Antibody variants against an MGMT family protein

The target was an MGMT family protein from Bacteria candidate phyla: MQNEPSALKKFAPDVFEYLTTIPKGKVTTYGQIARDLFLSTPRLVGKILHQNPDSSQFPCHRVVFSDGRLAPGYAFGGAKVQEQKLRAEGVIFKKNKVDLSKCLF

The starting binder was an antibody Fv: VH: EVQLVQSGAEVKKPGSSVKVSCKASGGRFSRYIYSWVRQAPGQGLEWMGGIFPIRDLLNYAQKFQGRVTITADESTSTAYMELSSLRSEDTAVYYCARESILPSPSGSDDTSWGQGTLVTVSS VL: NFMLTQPHSVSESPGKTVTISCTRSSGDSYFRKLYWYQQRPGSAPTTVIYRGNIRPSGVPDRFSGSIDSSSNSASLTISGLKTEDEADYYCQSIDSSQFIWVFGGGTKLTVL

Co-folded model of the target and the binder:
């Protein structure tokens, strides 16, 4: 595939558009976005999401790890803020992870 | 709205080639996956290959590797499938199908199918 | 690559319910890109279920899809069968890692 800066620019619009399809109360994973969009790695998704210009337009807080863990590096205030946003939207947790059996989009 | 219009039916001799076109309307052409699927008389759907222009992804089913060529022309919003070295068993209806990569709760951008192109291979 | 296996045919009376299975032979249990198509004689296929359980607009609510990850299978259920439901039904999924589409062999539904 192309080098990282070219790939980020090329695929960012698709990832951000994908985010707009995720409804309140649901989440997806980095791996699921990568597979749905035919991207080479989930890490590329993470790098693109970190460049999110507007969290209200592009709900990157609805993206979690494959086991339901939140992102320590969530760009708009870390995992605690991500959890607050998800709980406010009705996302269900088991322990400190999102319950993917109920909330996976 | 979203339409895939294929080229018309063709009659071909064994050993020749056929190129079927699939003109897409609706949405941005390069942001969809275009698959070619054939169906021999009385048989099921058989995937031949697909192209995803914005990702530069292209693959063919192993059965057709070496005989099939799939291309896309963004300027005319048209996908093509060319099958060479035709045999009588290649007689089939050839479909193009378009798939959105974005999930949709309503299915508004789900898979669309062309009308099909009958290719008859006979001497 | 994986294979998708469907029953060759199913039949049932009008008003009843039928379930068509689609079983994946191997690979992970990632069924997110699983589709069901209906094909009437002489026509192109149309989508009746996508992503395992979502109906497109215009598809009657008597059509439903489900995924059973533990058995690596999907099902299409049609309740309240009508004679117009008589058609061939195909499941289809995608191997995203290799950019490969896989179709099931198809199921002929007869409504008697």
């Amino acid at each position: 595939m192309q080098n990282e800066p070219s790939a980020l620019k090329k695929f960012a619009p698709d990832v951000f558009e994908y985010l707009t399809t995720i409804p309140k109360g649901k989440v997806t994973t980095y791996g699921q976005i990568a597979r749905d969009l035919f991207l080479s790695t989930p890490r590329l998704v993470g790098k693109i999401l970190h460049q999110n210009p507007d969290s209200s337009q592009f709900p990157c807080h609805r993206v979690v790890f494959s086991d339901g863990r939140l992102a320590p590096g969530y760009a708009f205030g870390g995992a605690k803020v991500q959890e607050q946003k998800l709980r406010a939207e009705g996302v269900i947790f088991k322990k400190n992870k999102v319950d993917l059996s109920k909330c996976l989009f | 709205e979203v339409q895939l219009v294929q080229s018309g039916a063709e009659v071909k001799k064994p050993g020749s080639s056929v190129k079927v076109s699939c003109k897409a309307s609706g949405g941005r052409f390069s942001r969809y996956i275009y698959s070619w699927v054939r169906q021999a008389p009385g048989q099921g759907l058989e995937w031949m290959g697909g192209i995803f222009p914005i990702r530069d992804l292209l693959n063919y089913a192993q059965k057709f590797q070496g005989r099939v060529t799939i291309t896309a022309d963004e300027s005319t919003s048209t996908a093509y499938m060319e099958l060479s070295s035709l045999r009588s068993e290649d007689t089939a209806v050839y479909y193009c199908a378009r798939e959105s990569i974005l999930p949709s709760p309503s299915g508004s951008d789900d898979t669309s199918w062309g009308q099909g192109t009958l290719v008859t291979v006979s001497s | 690559n994986f294979m998708l296996t469907q029953p060759h045919s199913v039949s049932e009376s009008p008003g009843k319910t039928v379930t068509i299975s689609c079983t994946r032979s191997s690979g992970d249990s990632y069924f997110r890109k699983l589709y069901w198509y209906q094909q009437r004689p002489g026509s192109a296929p149309t989508t009746v279920i996508y992503r395992g359980n979502i109906r497109p607009s215009g598809v009657p609510d008597r059509f439903s899809g489900s995924i059973d990850s533990s058995s690596n299978s999907a099902s299409l259920t049609i309740s309240g069968l009508k004679t117009e439901d008589e058609a061939d039904y195909y499941c289809q999924s995608i191997d995203s890692s290799q950019f490969i589409w896989v179709f099931g062999g198809g199921t002929k539904l007869t409504v008697l």

The site was largely helical, with target Phe38 on an adjoining loop surrounded by side chains from both antibody chains. The heavy chain met target Lys10, Asp14 and Glu17, and the light chain met target Arg35 and Asp36. Numbering is sequential along each chain, not by an antibody scheme. All structures and binding effects here were computational predictions, not measurements. Each trial was built on and compared with the best design so far, called the reference.

Trial 1 swapped heavy-chain aspartate 56 to tyrosine, isoleucine 101 to lysine and proline 103 to valine. The aspartate had paired with target Lys10, the isoleucine had touched target Leu37 and Phe38, and the proline target Tyr18 and Phe105. The variant was predicted to be a far weaker binder than the reference. No reliable pose emerged. A charge placed against hydrophobic residues may have hurt, though no swap was isolated.

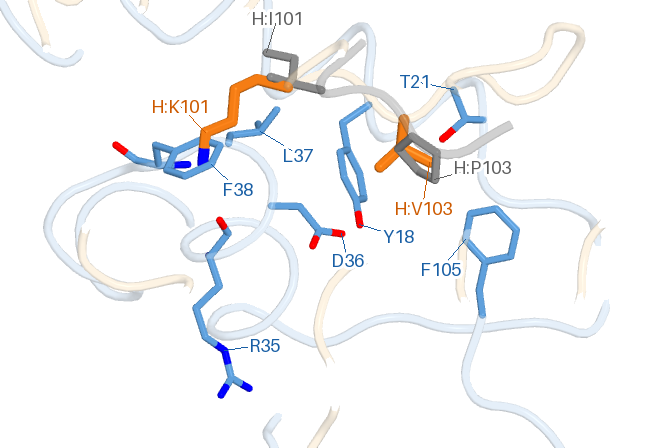
Heavy-chain isoleucine 101 to lysine and proline 103 to valine, overlaid on the reference pose, with old side chains gray, new ones orange and target residues, including Tyr18, Leu37 and Phe38, blue. Dashes in these pictures mark polar contacts in a single prediction; the discussion ignores those that don't recur across predictions.

Trial 2 swapped heavy-chain proline 103 to methionine and light-chain lysine 33 to phenylalanine. The proline had rested on target Tyr18 and Phe105, the lysine on target Asp36 and Phe38. With these swaps, the binder was predicted to grip better, and it became the reference. Met103 touched target Tyr18 and Asp36, while Phe33 kept the lysine's partners and added target Arg35. Heavy-chain Ile54 engaged target Lys10 as heavy-chain Asp56 let go. An aromatic ring plausibly suited the surface around Phe38, but either swap could have contributed.

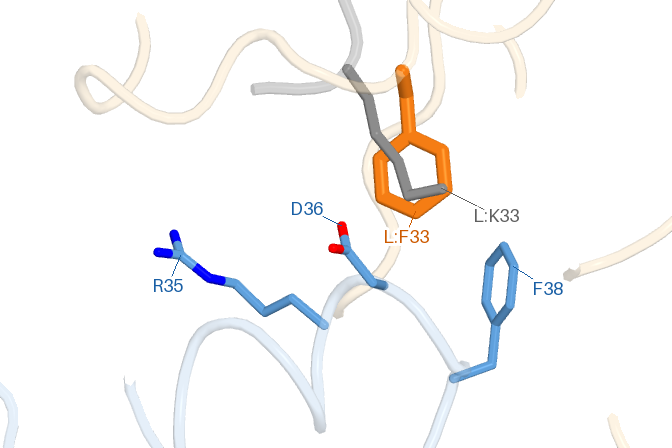
Light-chain lysine 33 to phenylalanine, with target Arg35, Asp36 and Phe38.

Trial 3 swapped light-chain arginine 32 to asparagine, phenylalanine 33 to valine and arginine 51 to lysine. All had contacted target Asp36, through a salt bridge, packing and a hydrogen bond to its backbone, respectively. Predicted binding was sharply down. The variant could not be placed with confidence, perhaps because shorter side chains weakened several holds on Asp36 at once.

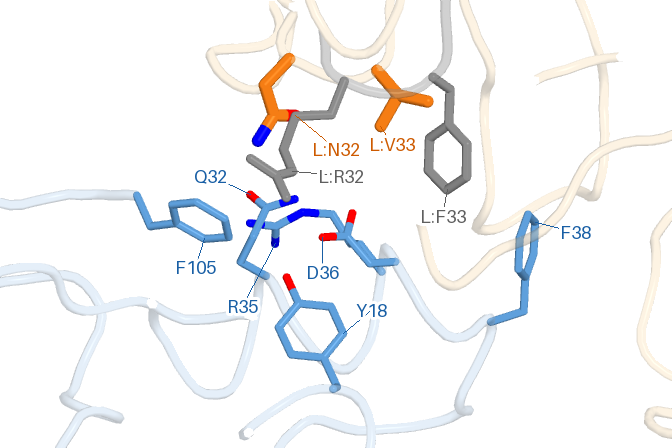
Light-chain arginine 32 to asparagine and phenylalanine 33 to valine, with target Asp36, Phe38 and Phe105.

Trial 4 swapped heavy-chain arginine 55 to phenylalanine. The arginine had formed a salt bridge with target Asp14, touched Phe11 and hydrogen-bonded to the target backbone at Leu37 and Phe38. This variant was modelled as much the weaker binder. It had no dependable pose, possibly because phenylalanine offers Asp14 no polar partner.

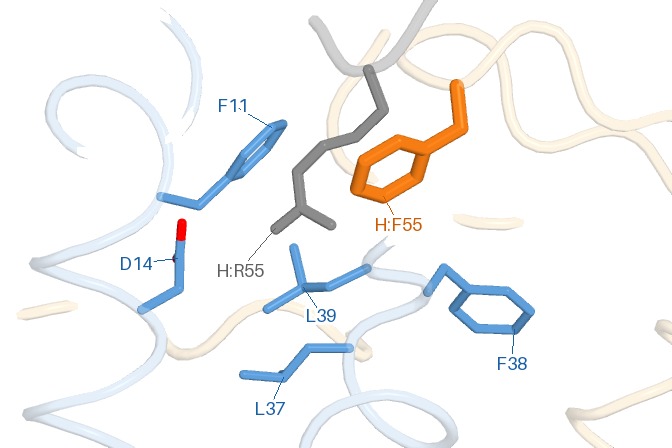
Heavy-chain arginine 55 to phenylalanine, with target Phe11, Asp14 and Leu39.

Trial 5 swapped light-chain tyrosine 30 to phenylalanine and arginine 32 to glycine. Both had made polar bonds to target Asp36, and the arginine had also held the backbone of target Phe105. With this pair, the expected grip was far worse. The pose was uncertain, but neither new side chain can donate a hydrogen bond, which probably left Asp36 poorly matched.

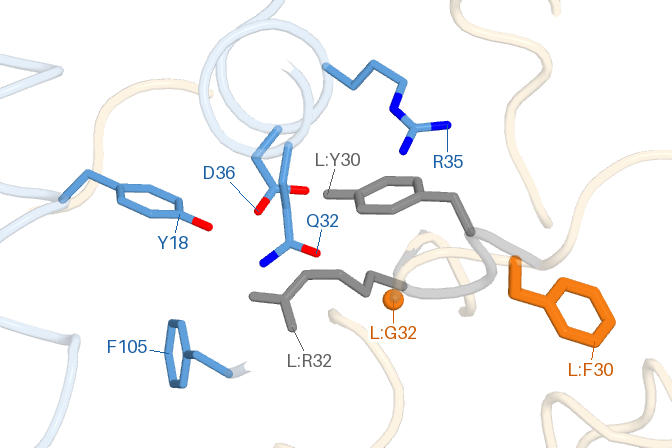
Light-chain tyrosine 30 to phenylalanine and arginine 32 to glycine, overlaid on the reference pose beside target Gln32, Arg35 and Asp36.

Trial 6 swapped heavy-chain phenylalanine 52 to tyrosine, and light-chain arginine 51 to valine and isoleucine 94 to phenylalanine. Phe52 and Ile94 had lain against target Phe38, and Arg51 had bonded to the backbone of target Asp36. Computed binding fell steeply. No convincing complex was obtained. Crowding around Phe38 and loss of the backbone bond were both possible causes.

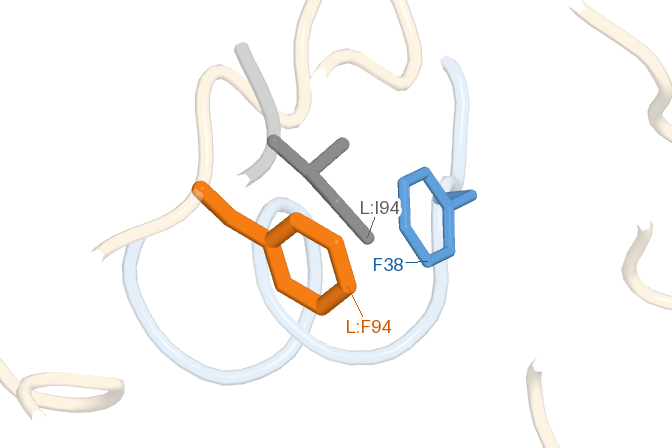
Light-chain isoleucine 94 to phenylalanine, with target Phe38.

Trial 7 swapped heavy-chain isoleucine 54 to valine. The isoleucine had leaned on target Lys10 and hydrogen-bonded to it through its own backbone. The variant was predicted to be neither clearly stronger nor weaker, so the reference stayed. Valine only grazed Lys10, suggesting that this contact contributed little.

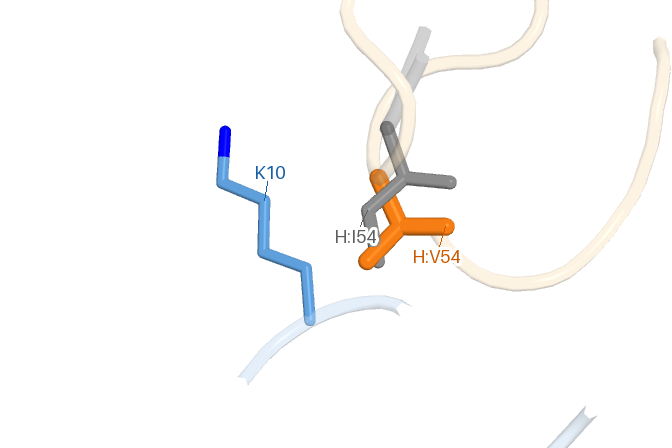
Heavy-chain isoleucine 54 to valine, with target Lys10.

Trial 8 swapped heavy-chain arginine 55 to aspartate, at the position that had paired with target Asp14 and touched target Phe11. With aspartate, the binder was predicted to grip far worse. No trustworthy pose was found. The short acidic side chain would be likely to repel Asp14 and cover little of Phe11.

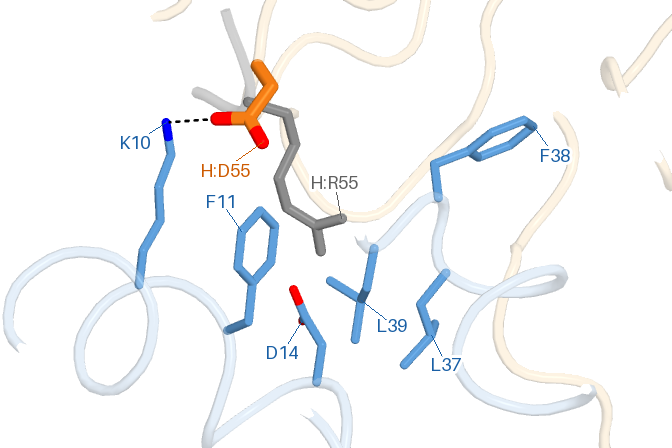
Heavy-chain arginine 55 to aspartate, with target Lys10, Phe11 and Asp14.

Trial 9 swapped heavy-chain arginine 55 to tyrosine, again replacing the partner of target Phe11, Asp14 and the nearby target backbone. Predicted binding was up, and the variant became the reference. Tyr55 lay against target Phe11, Phe38 and Leu39 and hydrogen-bonded to Asp14. Heavy-chain Asp56 regained target Lys10, while heavy-chain Phe52 left Phe38. Since phenylalanine lacks only the hydroxyl, the position appeared to need a hydrogen-bond donor for Asp14, with the ring adding useful packing.

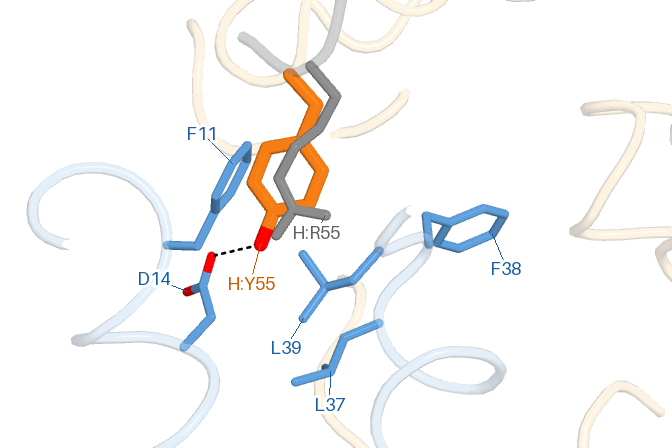
Heavy-chain arginine 55 to tyrosine, with target Phe11, Asp14, Phe38 and Leu39.

Trial 10 swapped heavy-chain methionine 103 to proline, and light-chain phenylalanine 33 to lysine and isoleucine 54 to lysine. The methionine had touched target Tyr18 and Asp36, the phenylalanine target Arg35, Asp36 and Phe38, and the isoleucine nothing consistently. The resulting binder was computed to be far weaker. Pro103 met target Thr21 and Phe105, Lys54 found no steady partner, and Lys33 kept only target Asp36. Light-chain Trp101 also lost target Phe38, so poorer packing there was a plausible, unproven cause.

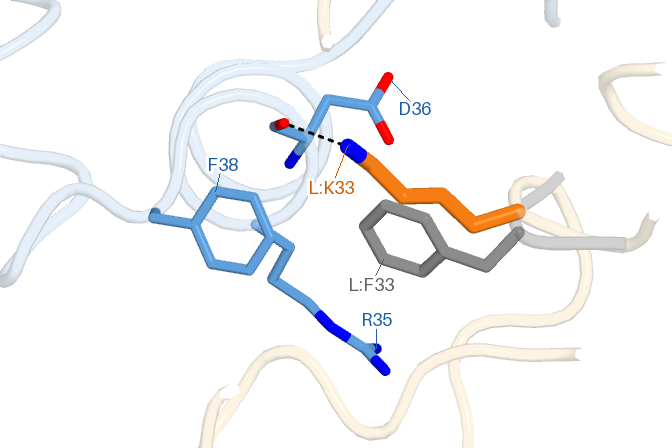
Light-chain phenylalanine 33 to lysine, with target Arg35, Asp36 and Phe38.

Trial 11 swapped light-chain aspartate 28 to valine and phenylalanine 33 to aspartate. Asp28 had paired with target Arg35, and Phe33 had covered target Arg35, Asp36 and Phe38. With both swaps, the modelled grip was much worse. The complex was poorly defined. An acid beside Asp36, in place of a ring against Phe38, may have been responsible.

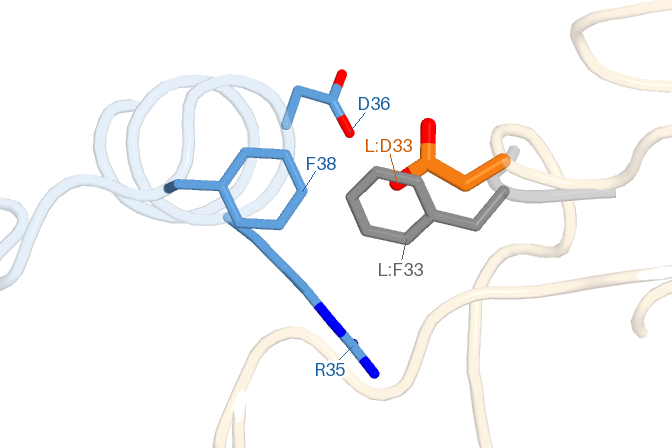
Light-chain phenylalanine 33 to aspartate, overlaid on the reference pose beside target Arg35, Asp36 and Phe38.

Trial 12 swapped light-chain arginine 32 to alanine. The arginine had made a salt bridge with target Asp36, hydrogen bonds to target Tyr18 and the Phe105 backbone, and packing contacts with target Gln32 and Phe105. Expected binding dropped greatly. Alanine merely brushed Asp36, and light-chain Arg51 lost its bond to that residue's backbone. This lone swap implied that the arginine's reach and charge mattered.

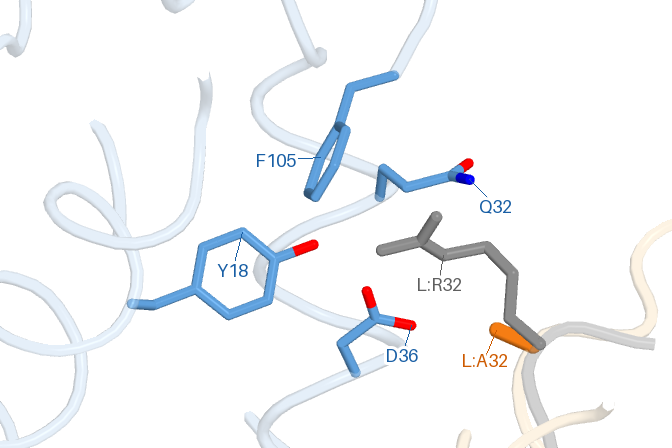
Light-chain arginine 32 to alanine, with target Tyr18, Gln32, Asp36 and Phe105.

Trial 13 swapped heavy-chain aspartate 56 to isoleucine and light-chain arginine 32 to glycine. These had formed salt bridges with target Lys10 and Asp36, respectively. The variant was predicted to bind far more weakly. It gave no reliable pose, and by analogy with the alanine swap, losing the arginine was probably enough to explain the result.

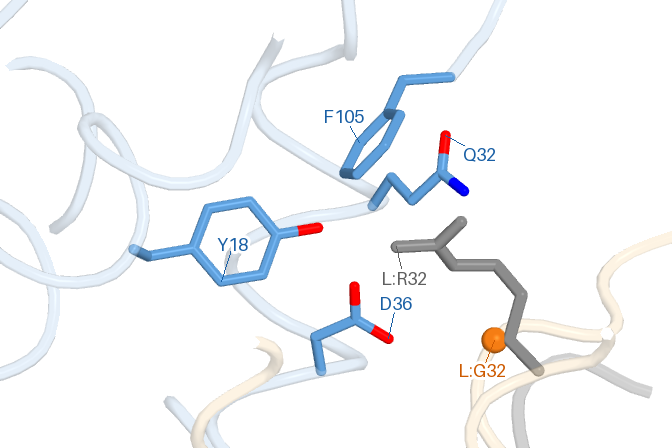
Light-chain arginine 32 to glycine, with target Tyr18, Gln32, Asp36 and Phe105.

Trial 14 swapped heavy-chain methionine 103 to proline, and light-chain serine 29 to isoleucine and phenylalanine 31 to arginine. Only the methionine had made steady contacts, with target Tyr18 and Asp36. With these swaps, the binder was expected to grip better, and it became the reference. Pro103 touched target Thr21, neither new light-chain residue found a steady partner, and light-chain Asp28 lost its salt bridge to target Arg35. The contacts did not explain the gain.

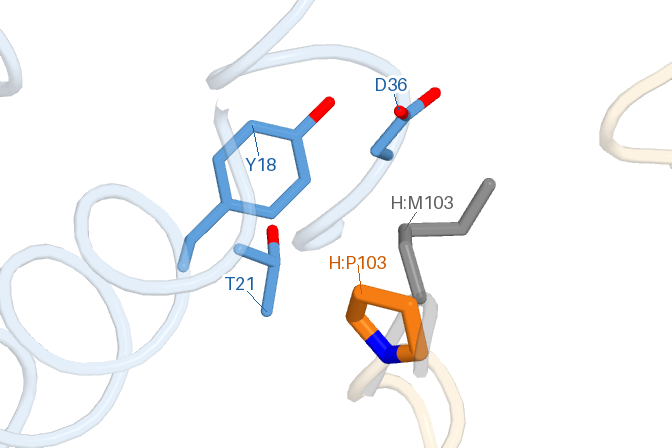
Heavy-chain methionine 103 to proline, with target Tyr18, Thr21 and Asp36.

Trial 15 swapped light-chain tyrosine 30 to tryptophan. The tyrosine had rested on target Arg35 and Asp36, hydrogen-bonding to the latter. Predicted binding was essentially flat, and the reference was kept. Tryptophan preserved those contacts and added target Gln32, its ring nitrogen presumably standing in for the hydroxyl.

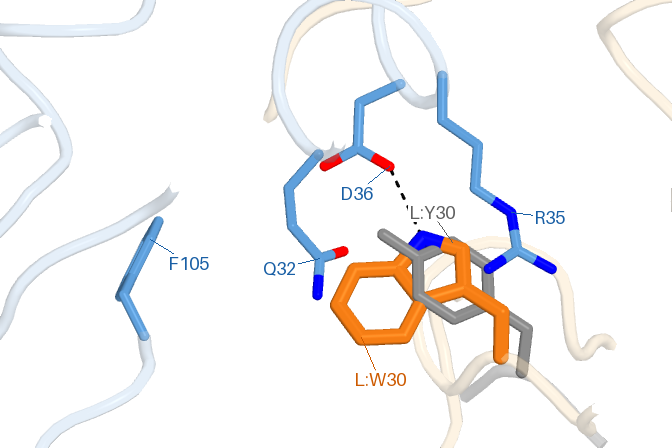
Light-chain tyrosine 30 to tryptophan, with target Gln32, Arg35 and Asp36.

Trial 16 swapped heavy-chain isoleucine 101 to valine, where the isoleucine had touched target Leu37 and Phe38. The variant was modelled as about equally strong and was not carried forward. Valine reached both residues, so a slightly smaller hydrophobic side chain seemed sufficient.

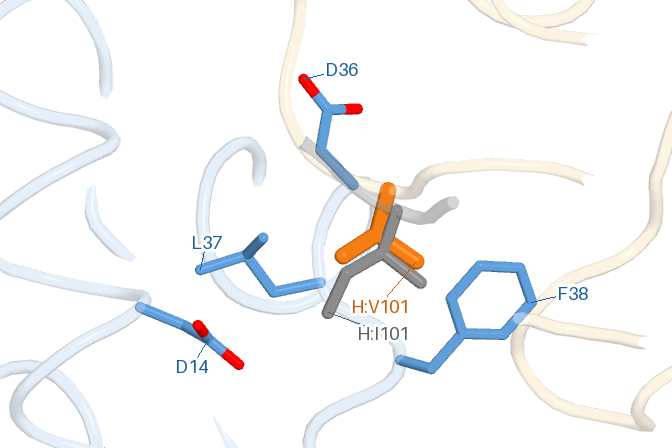
Heavy-chain isoleucine 101 to valine, with target Leu37 and Phe38.

The best design overall came from trial 14: VH: EVQLVQSGAEVKKPGSSVKVSCKASGGRFSRYIYSWVRQAPGQGLEWMGGIFPIYDLLNYAQKFQGRVTITADESTSTAYMELSSLRSEDTAVYYCARESILPSPSGSDDTSWGQGTLVTVSS VL: NFMLTQPHSVSESPGKTVTISCTRSSGDIYRRFLYWYQQRPGSAPTTVIYRGNIRPSGVPDRFSGSIDSSSNSASLTISGLKTEDEADYYCQSIDSSQFIWVFGGGTKLTVL

It differed from the start by heavy-chain Tyr55 and light-chain Ile29, Arg31 and Phe33. It was predicted to bind far better than the start, with moderate confidence in the modelled interface.

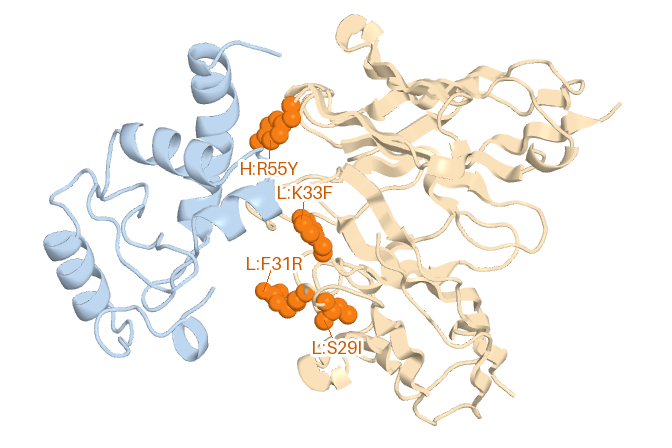
The final complex, with the target pale blue, the binder pale orange and side chains that differ from the start as orange spheres.

Overall, the predictions favored a hydrophobic enclosure for target Phe38, formed by heavy-chain Ile33 and Ile101 (or Val101) and light-chain Phe33, Ile94, Phe99 and Trp101. At target Asp36 they favored light-chain Arg32 and an aromatic hydrogen-bond donor, tyrosine or tryptophan, at light-chain position 30. Heavy-chain position 55 did best with tyrosine, which bonded to target Asp14 while covering target Phe11 and Leu39. The predictions argued against phenylalanine or aspartate there, and against shortening light-chain Arg32. Less directly, from combined swaps, they also disfavored charged side chains at heavy-chain position 101 and light-chain position 33.